The target is a winged helix-turn-helix transcriptional regulator from Actinomycetes.

Target sequence: MSNQSNEVVVDCARTFAIDHNLTAAQAPQLAAAFKALGDPVRLRLVAMIAANAGDAVCVCDLSEPFELSASTMSHHLKVLREAGLVSHERRGTWVYYRLNDETFTSLSQVLLLRQAVQ

Starting minibinder: SEDERRLIANRIRRAEFEAEMEAAFDELEEAEEEFDAVAEAQARGEIPPEFTDEEIDAIEGEFMKAYFELQHIVRDEMREFERLERRLLRRIAR

Co-folded model of the target and the binder:
Amino acid sequence: MSNQSNEVVVDCARTFAIDHNLTAAQAPQLAAAFKALGDPVRLRLVAMIAANAGDAVCVCDLSEPFELSASTMSHHLKVLREAGLVSHERRGTWVYYRLNDETFTSLSQVLLLRQAVQ
Amino acid sequence: SEDERRLIANRIRRAEFEAEMEAAFDELEEAEEEFDAVAEAQARGEIPPEFTDEEIDAIEGEFMKAYFELQHIVRDEMREFERLERRLLRRIAR
Repeated sequence: MSNQSNEVVVDCARTFAIDHNLTAAQAPQLAAAFKALGDPVRLRLVAMIAANAGDAVCVCDLSEPFELSASTMSHHLKVLREAGLVSHERRGTWVYYRLNDETFTSLSQVLLLRQAVQ
Repeated sequence: SEDERRLIANRIRRAEFEAEMEAAFDELEEAEEEFDAVAEAQARGEIPPEFTDEEIDAIEGEFMKAYFELQHIVRDEMREFERLERRLLRRIAR
């Protein structure tokens, strides 16, 4: 594997994998992102952050509609961050969240697979 | 007036609280940066493995939880400072 032999990368096989909208390197990252979104709370959190037109959302505003413990809310946010879907930043004494646009662009491209064939 | 003195005192307490919370966030960020440096050095093989992947994940979870908890302290105290300010300003306007 460490030896860059070209027999494994026969152009037909390599072209076939690339031409199907996903590389072998991209699939695990995108699968993890889809798994992270496969939860009602996390999907709502993403939707709330998205609704702020590309600006950051304060973590307190994110948690206010939920009646969940601090541990549960921080777990959901950690799962989203580890999946590359959100990032956080501190502004003074306030913690804010925003979407990672690159990740969501990649997810959108996978979901539009039928359209891309046309 | 007594309400005006209370308003000034409330604003001073708010500023002191904000400075305290900024220091607490600074300490938390500093600790997280130190841990991240150790975890990165371990990943590069610069130090012997001190932490398993599971331990690193757990410590990162504790940092996320600490940020969340600090934020809720700030939100709760700021709501109290704001409620009192609004009440005092209304009384002074009369």

None of these binders has been made or tested, so every structure and binding effect is a prediction.

Problem: If the binder carries Phe68 to Thr, is its binding predicted to get stronger?

Solution: No, it is predicted to weaken greatly. Phe68, on the binder's second helix, rests against the target's Val59, Ser63, Ala70, Met73 and Leu77. With threonine, no reliable complex emerges, probably because so small a side chain cannot cover this largely hydrophobic patch.

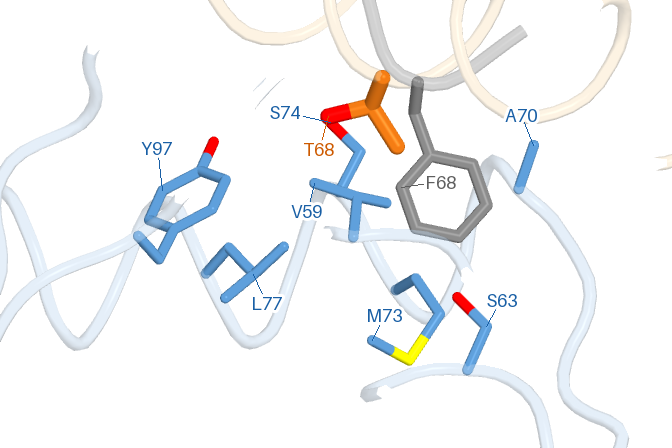
Phe68 to Thr near the target's Val59, Met73 and Leu77, with the old side chain gray, the new orange and target residues blue. Each close-up shows one of several predicted models, with close polar atoms joined by dashes; the discussion ignores those that don't recur across predictions.

Problem: I'm curious: do Glu29 to Phe and Glu60 to Asp together leave the target bound more firmly in the model?

Solution: No, less firmly, and the placement becomes uncertain. Phenylalanine cannot keep the first-helix salt bridge from Glu29 to the target's Arg90, while Asp60, on the second helix, retains a negative charge that sat near the target's Glu82. Either mutation could be responsible.

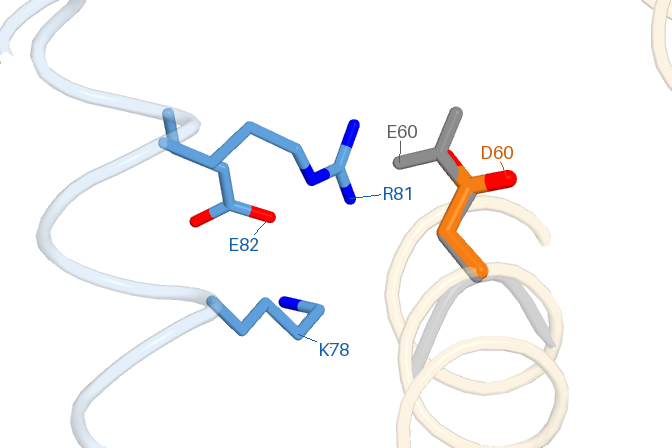
Glu60 to Asp, overlaid on the baseline pose, near the target's Lys78, Arg81 and Glu82.

Problem: Could you say whether, after Gln71 to Asn, the binder is expected to attach better?

Solution: No, it is expected to attach far less well, with no dependable pose. From the second helix, Gln71 touches the target's Cys58, Val59, Cys60 and Trp94 and hydrogen-bonds to the backbone of Thr93 and Val95. Asparagine keeps the amide but is one carbon shorter, so reach seems to matter.

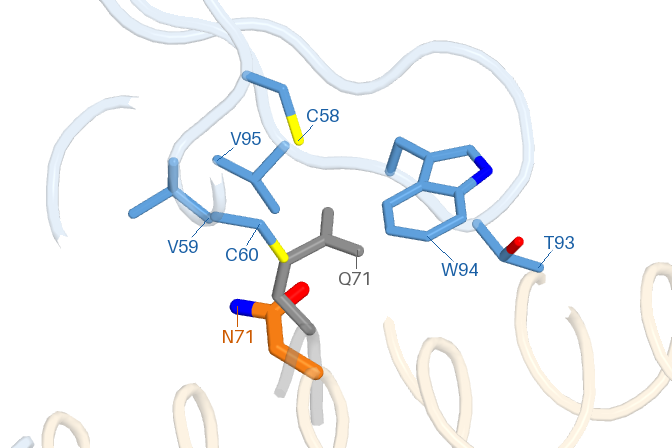
Gln71 to Asn beside the target's Thr93, Trp94 and Val95.

Problem: Does Phe25 to Glu make this a better binder in the prediction?

Solution: No, a much worse one, whose position is unresolved. Phe25, on the first helix, lies against the target's Arg90, Thr93 and Val95. Glutamate could in principle pair with the arginine, but nonpolar contact appears more valuable here.

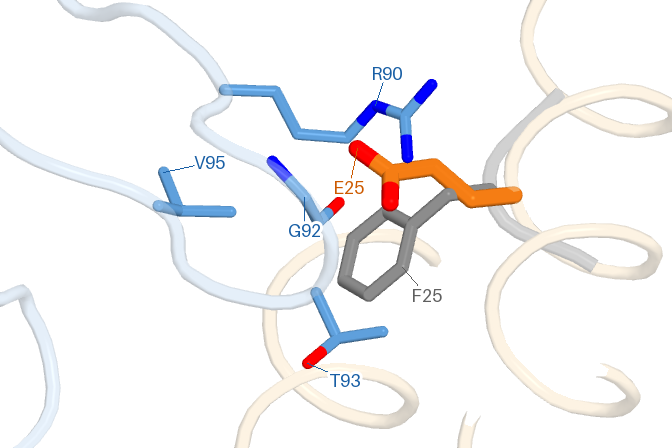
Phe25 to Glu, overlaid on the baseline pose, near the target's Arg90, Thr93 and Val95.

Problem: Is the Glu60 to Trp variant predicted to be the better binder?

Solution: No, it is predicted far worse and finds no convincing pose. Tryptophan removes a likely repulsion from the target's Glu82, so the old contacts do not explain the loss. Its bulky, rigid ring may be hard to accommodate.

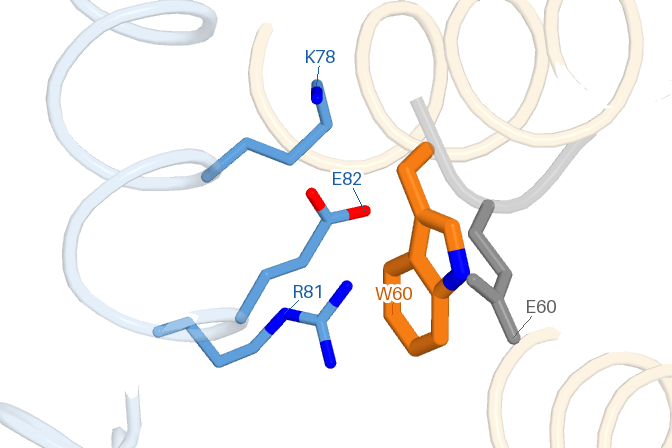
Glu60 to Trp near the target's Lys78, Arg81 and Glu82.

Problem: With Gln71 to Asp, does modelled binding get stronger?

Solution: No, it weakens sharply, and the pose is unreliable. Aspartate is as short as asparagine and cannot donate a hydrogen bond, which probably makes it a poor partner for the target's backbone at Thr93 and Val95.

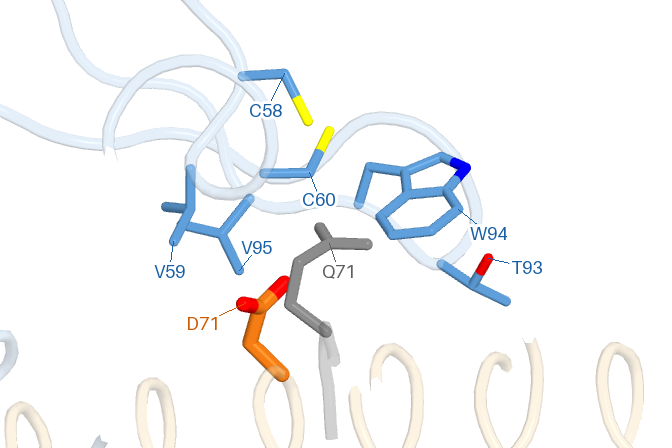
Gln71 to Asp beside the target's Thr93, Trp94 and Val95.

Problem: I wonder whether Phe25 to Asn gives a firmer predicted hold than the baseline has.

Solution: No, a far looser one, with no clear placement. A small, neutral amide also fails to replace the ring against the target's Arg90, Thr93 and Val95, suggesting that glutamate's charge is not the whole difficulty.

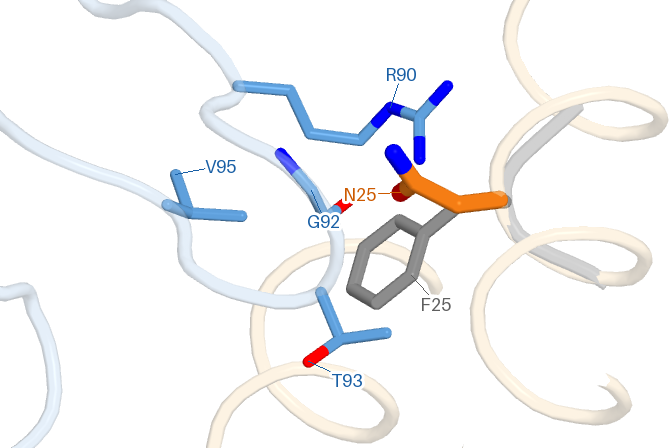
Phe25 to Asn, overlaid on the baseline pose, near the target's Arg90, Thr93 and Val95.

Problem: After Phe25 to Leu, is the binder expected to attach better than before?

Solution: Yes, it is expected to attach better, and this becomes the baseline. Leucine keeps the target's Arg90 and Thr93 but lets go of Val95. The binder's Glu18 now touches Thr93, and its Glu22 meets Gly92 and forms a backbone hydrogen bond with Arg90. Binder Glu29 loses its packing against Arg90, and binder Gln71 its contact with the target's Cys60. A smaller hydrophobic side chain may let the first helix settle more favorably.

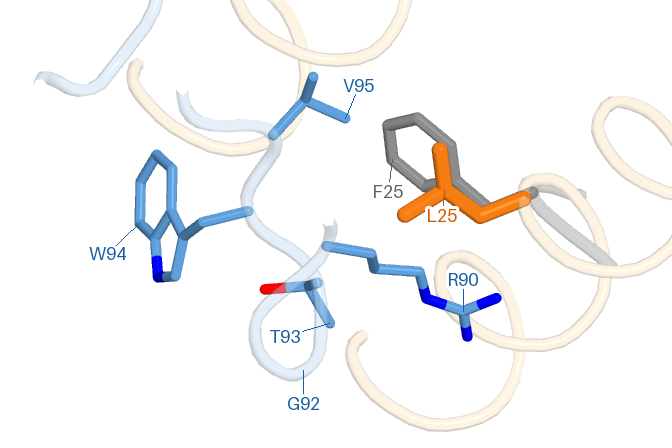
Phe25 to Leu near the target's Arg90, Gly92, Thr93 and Val95.

Problem: Do Glu32 to Leu and Glu60 to Asn improve the binder's predicted performance?

Solution: No, it becomes much worse, without a trustworthy pose. Leucine gives up the first-helix salt bridge from Glu32 to the target's Arg81, which may outweigh any relief from removing a charge near the target's Glu82. This step cannot separate the two effects.

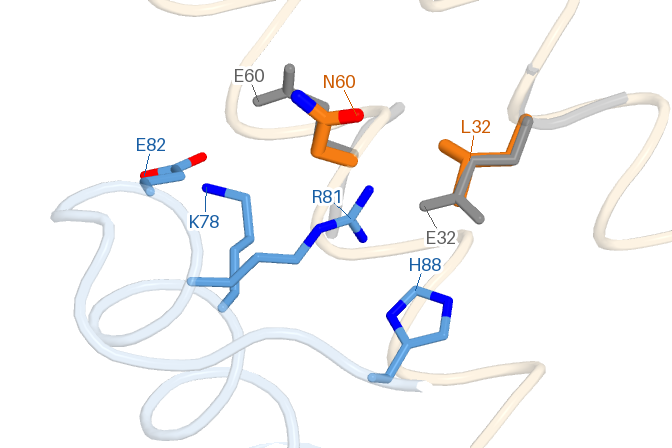
Glu32 to Leu and Glu60 to Asn, overlaid on the baseline pose, near the target's Lys78, Arg81 and Glu82.

Problem: On the Leu25 baseline, is the Gln71 to Asn variant predicted to be the better binder?

Solution: No, it is again predicted far worse, with its placement in doubt. Gln71 still bonds to the target's Thr93 and Val95 backbone in this baseline, and its length appears just as necessary.

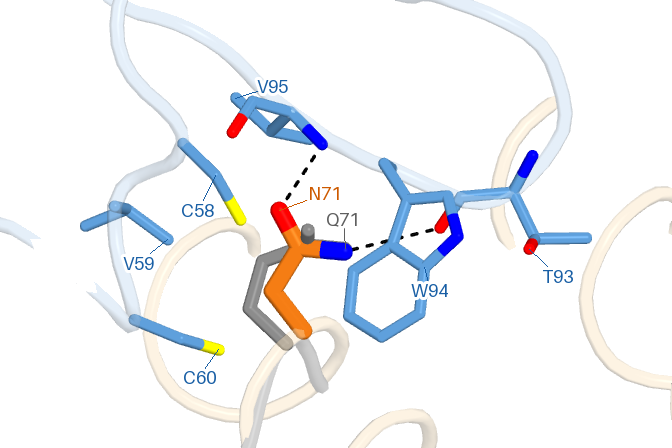
Gln71 to Asn beside the target's Val59, Thr93 and Val95.

Problem: If the binder carries Glu22 to Asn, does computed binding strengthen?

Solution: No, it stays about the same, so Glu22 remains. Asparagine keeps the backbone hydrogen bond with the target's Arg90 and the contact with Thr93, adds another hydrogen bond to Arg90, and loses Gly92. The binder's Glu29 also regains its packing against Arg90. These changes seem to balance.

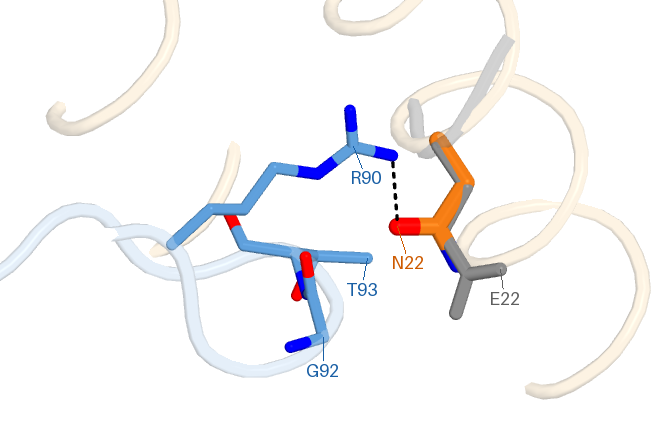
Glu22 to Asn near the target's Arg90, Gly92 and Thr93.

Problem: I'd appreciate your view: do Phe68 to Tyr and Gln71 to Glu tighten the predicted grip?

Solution: No, they loosen it greatly, leaving no credible pose. Tyrosine adds a hydroxyl at the target's hydrophobic patch. Glutamate keeps glutamine's length but loses the hydrogen-bond donor facing the target's backbone. That is a plausible cause, though neither mutation is isolated.

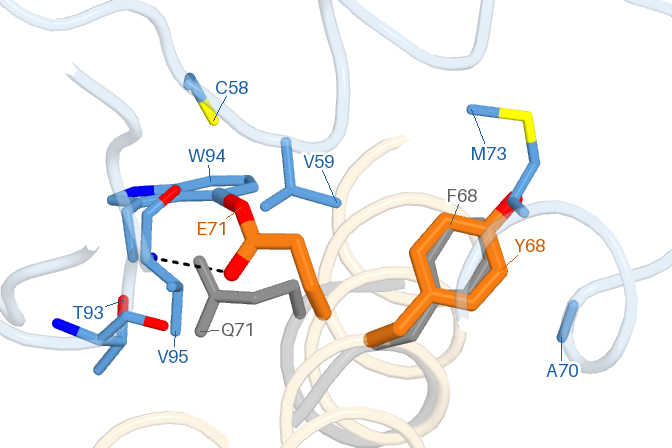
Phe68 to Tyr and Gln71 to Glu near the target's Val59, Met73, Thr93 and Val95.

Problem: Could you say whether Glu22 to Asp with Glu29 to Arg improves modelled attachment?

Solution: No, attachment is far poorer and the pose uncertain. Aspartate shortens a side chain lying along the target's Gly92 and Thr93, and arginine replaces a salt-bridge partner of the target's Arg90 with a like charge. Since the similarly short Asn22 is tolerated, the charge reversal is the likelier suspect.

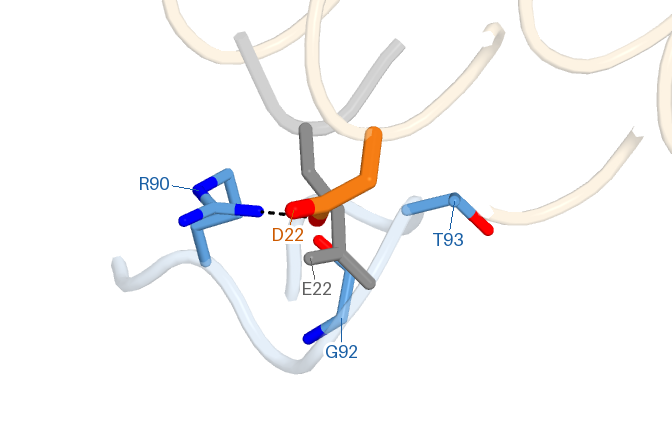
Glu22 to Asp near the target's Arg90, Gly92 and Thr93.

Problem: Does Leu25 to Gln make for a better predicted binder?

Solution: No, a much worse one, with no settled pose. Glutamine is close to leucine in size but polar, reinforcing the inference that this spot against the target's Arg90 and Thr93 needs a hydrophobic side chain.

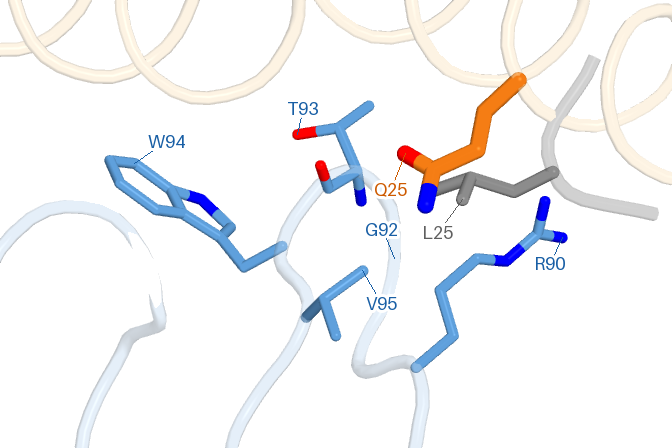
Leu25 to Gln near the target's Arg90 and Thr93.

Problem: Is the His72 to Met variant predicted to bind better?

Solution: Yes, it is predicted better and becomes the baseline. On the second helix, histidine touches the target's Cys60 and hydrogen-bonds to Ser63. Methionine keeps only the Cys60 contact, while the binder's Lys65 gains a hydrogen bond to the target's Ser71. A flexible, nonpolar side chain may suit the cysteine better.

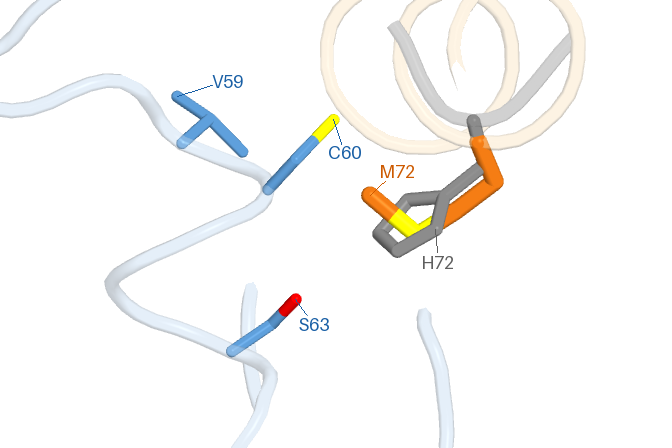
His72 to Met beside the target's Val59, Cys60 and Ser63.

Problem: If the binder carries Lys65 to Leu and Phe68 to Tyr, is binding expected to strengthen?

Solution: Yes, it is expected to strengthen, and both mutations join the baseline. Leu65 trades the hydrogen bond to the target's Ser71 for packing against Ala70 and Ser71. Tyr68 keeps all of phenylalanine's contacts and adds the target's Ser74, while binder Met72 now reaches the target's Ser63. Broader packing may explain the gain, though neither mutation can claim it alone. Tyrosine evidently can fit, which casts more suspicion on Glu71 in the earlier pair.

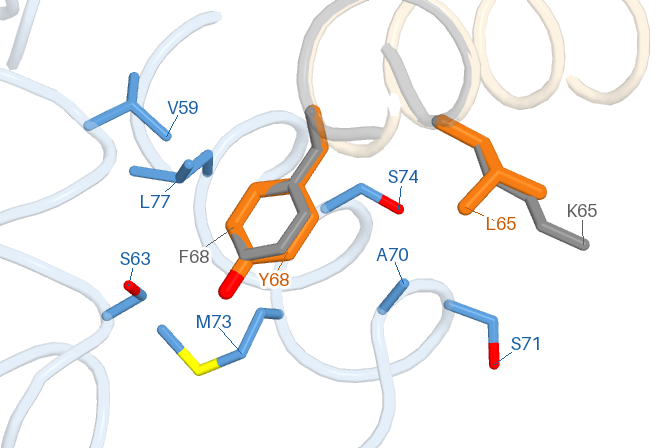
Lys65 to Leu and Phe68 to Tyr near the target's Ala70, Ser71, Met73 and Ser74.

Problem: I'm curious whether Gln71 to Asp leaves the target bound more firmly than this baseline does in the model.

Solution: No, far less firmly. Aspartate still touches the target's Val59, Trp94 and Val95 and bonds to the Val95 backbone, but the Thr93 hydrogen bond disappears. Binder Met64 and Met72 gain the target's Tyr97 and Val59 respectively, while Leu65 loses Ser71 and Met72 loses Ser63. Glutamine's paired backbone bonds seem hard to replace.

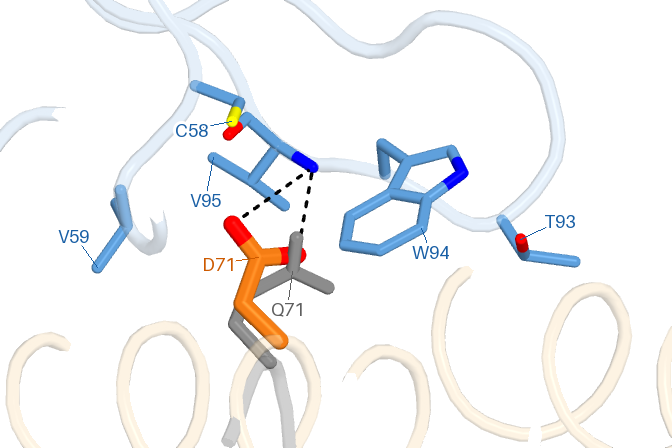
Gln71 to Asp beside the target's Val59, Thr93 and Val95.

Problem: After Glu60 to Met, is the binder expected to attach better?

Solution: No, about as before, so Glu60 stays. Methionine removes the like charge near the target's Glu82 but only grazes that residue and Lys78. The repulsion seems to cost little, and flexibility may explain why methionine is tolerated where tryptophan is not.

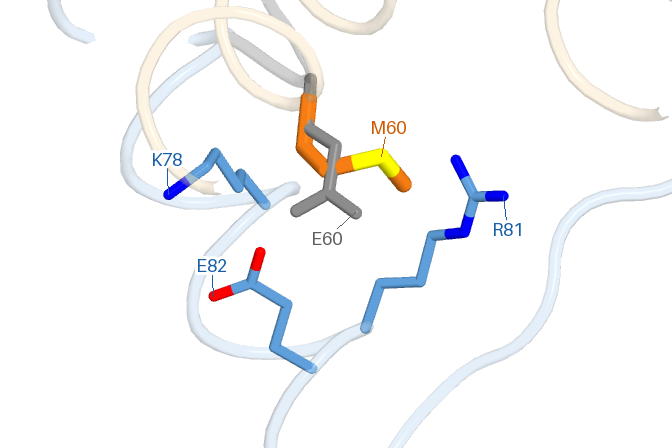
Glu60 to Met near the target's Lys78, Arg81 and Glu82.

The best design carries Phe25 to Leu, Lys65 to Leu, Phe68 to Tyr and His72 to Met. It is predicted to bind far better than the start, with a confidently modelled interface.

Final sequence: SEDERRLIANRIRRAEFEAEMEAALDELEEAEEEFDAVAEAQARGEIPPEFTDEEIDAIEGEFMLAYYELQMIVRDEMREFERLERRLLRRIAR

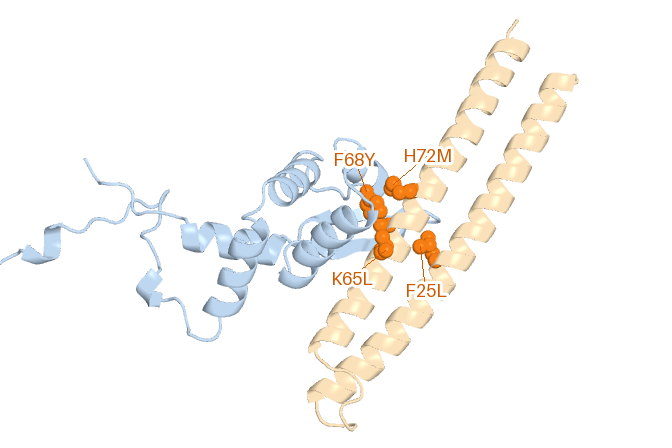
The final complex, with the target pale blue, the binder pale orange and side chains that differ from the start as orange spheres.

The predictions favor a binder with glutamine at 71, bonding to the target's Thr93 and Val95 backbone, and an aromatic ring at 68, covering the target's Val59, Ala70, Met73 and Leu77. Around these they favor hydrophobic side chains: leucine at 25 against the target's Arg90 and Thr93, methionine at 72 against Cys60, and leucine at 65, tested only alongside Tyr68, against Ala70 and Ser71.

The binder's Glu29 and Glu32, paired with the target's Arg90 and Arg81, look worth keeping, although each is changed only in double mutations. Binder Val74, Arg75 and Met78 lie against the target's Trp94, but their importance is untested. The predictions disfavor polar side chains at binder position 25, a small one at 68, shorter or acidic ones at 71, and tryptophan at 60.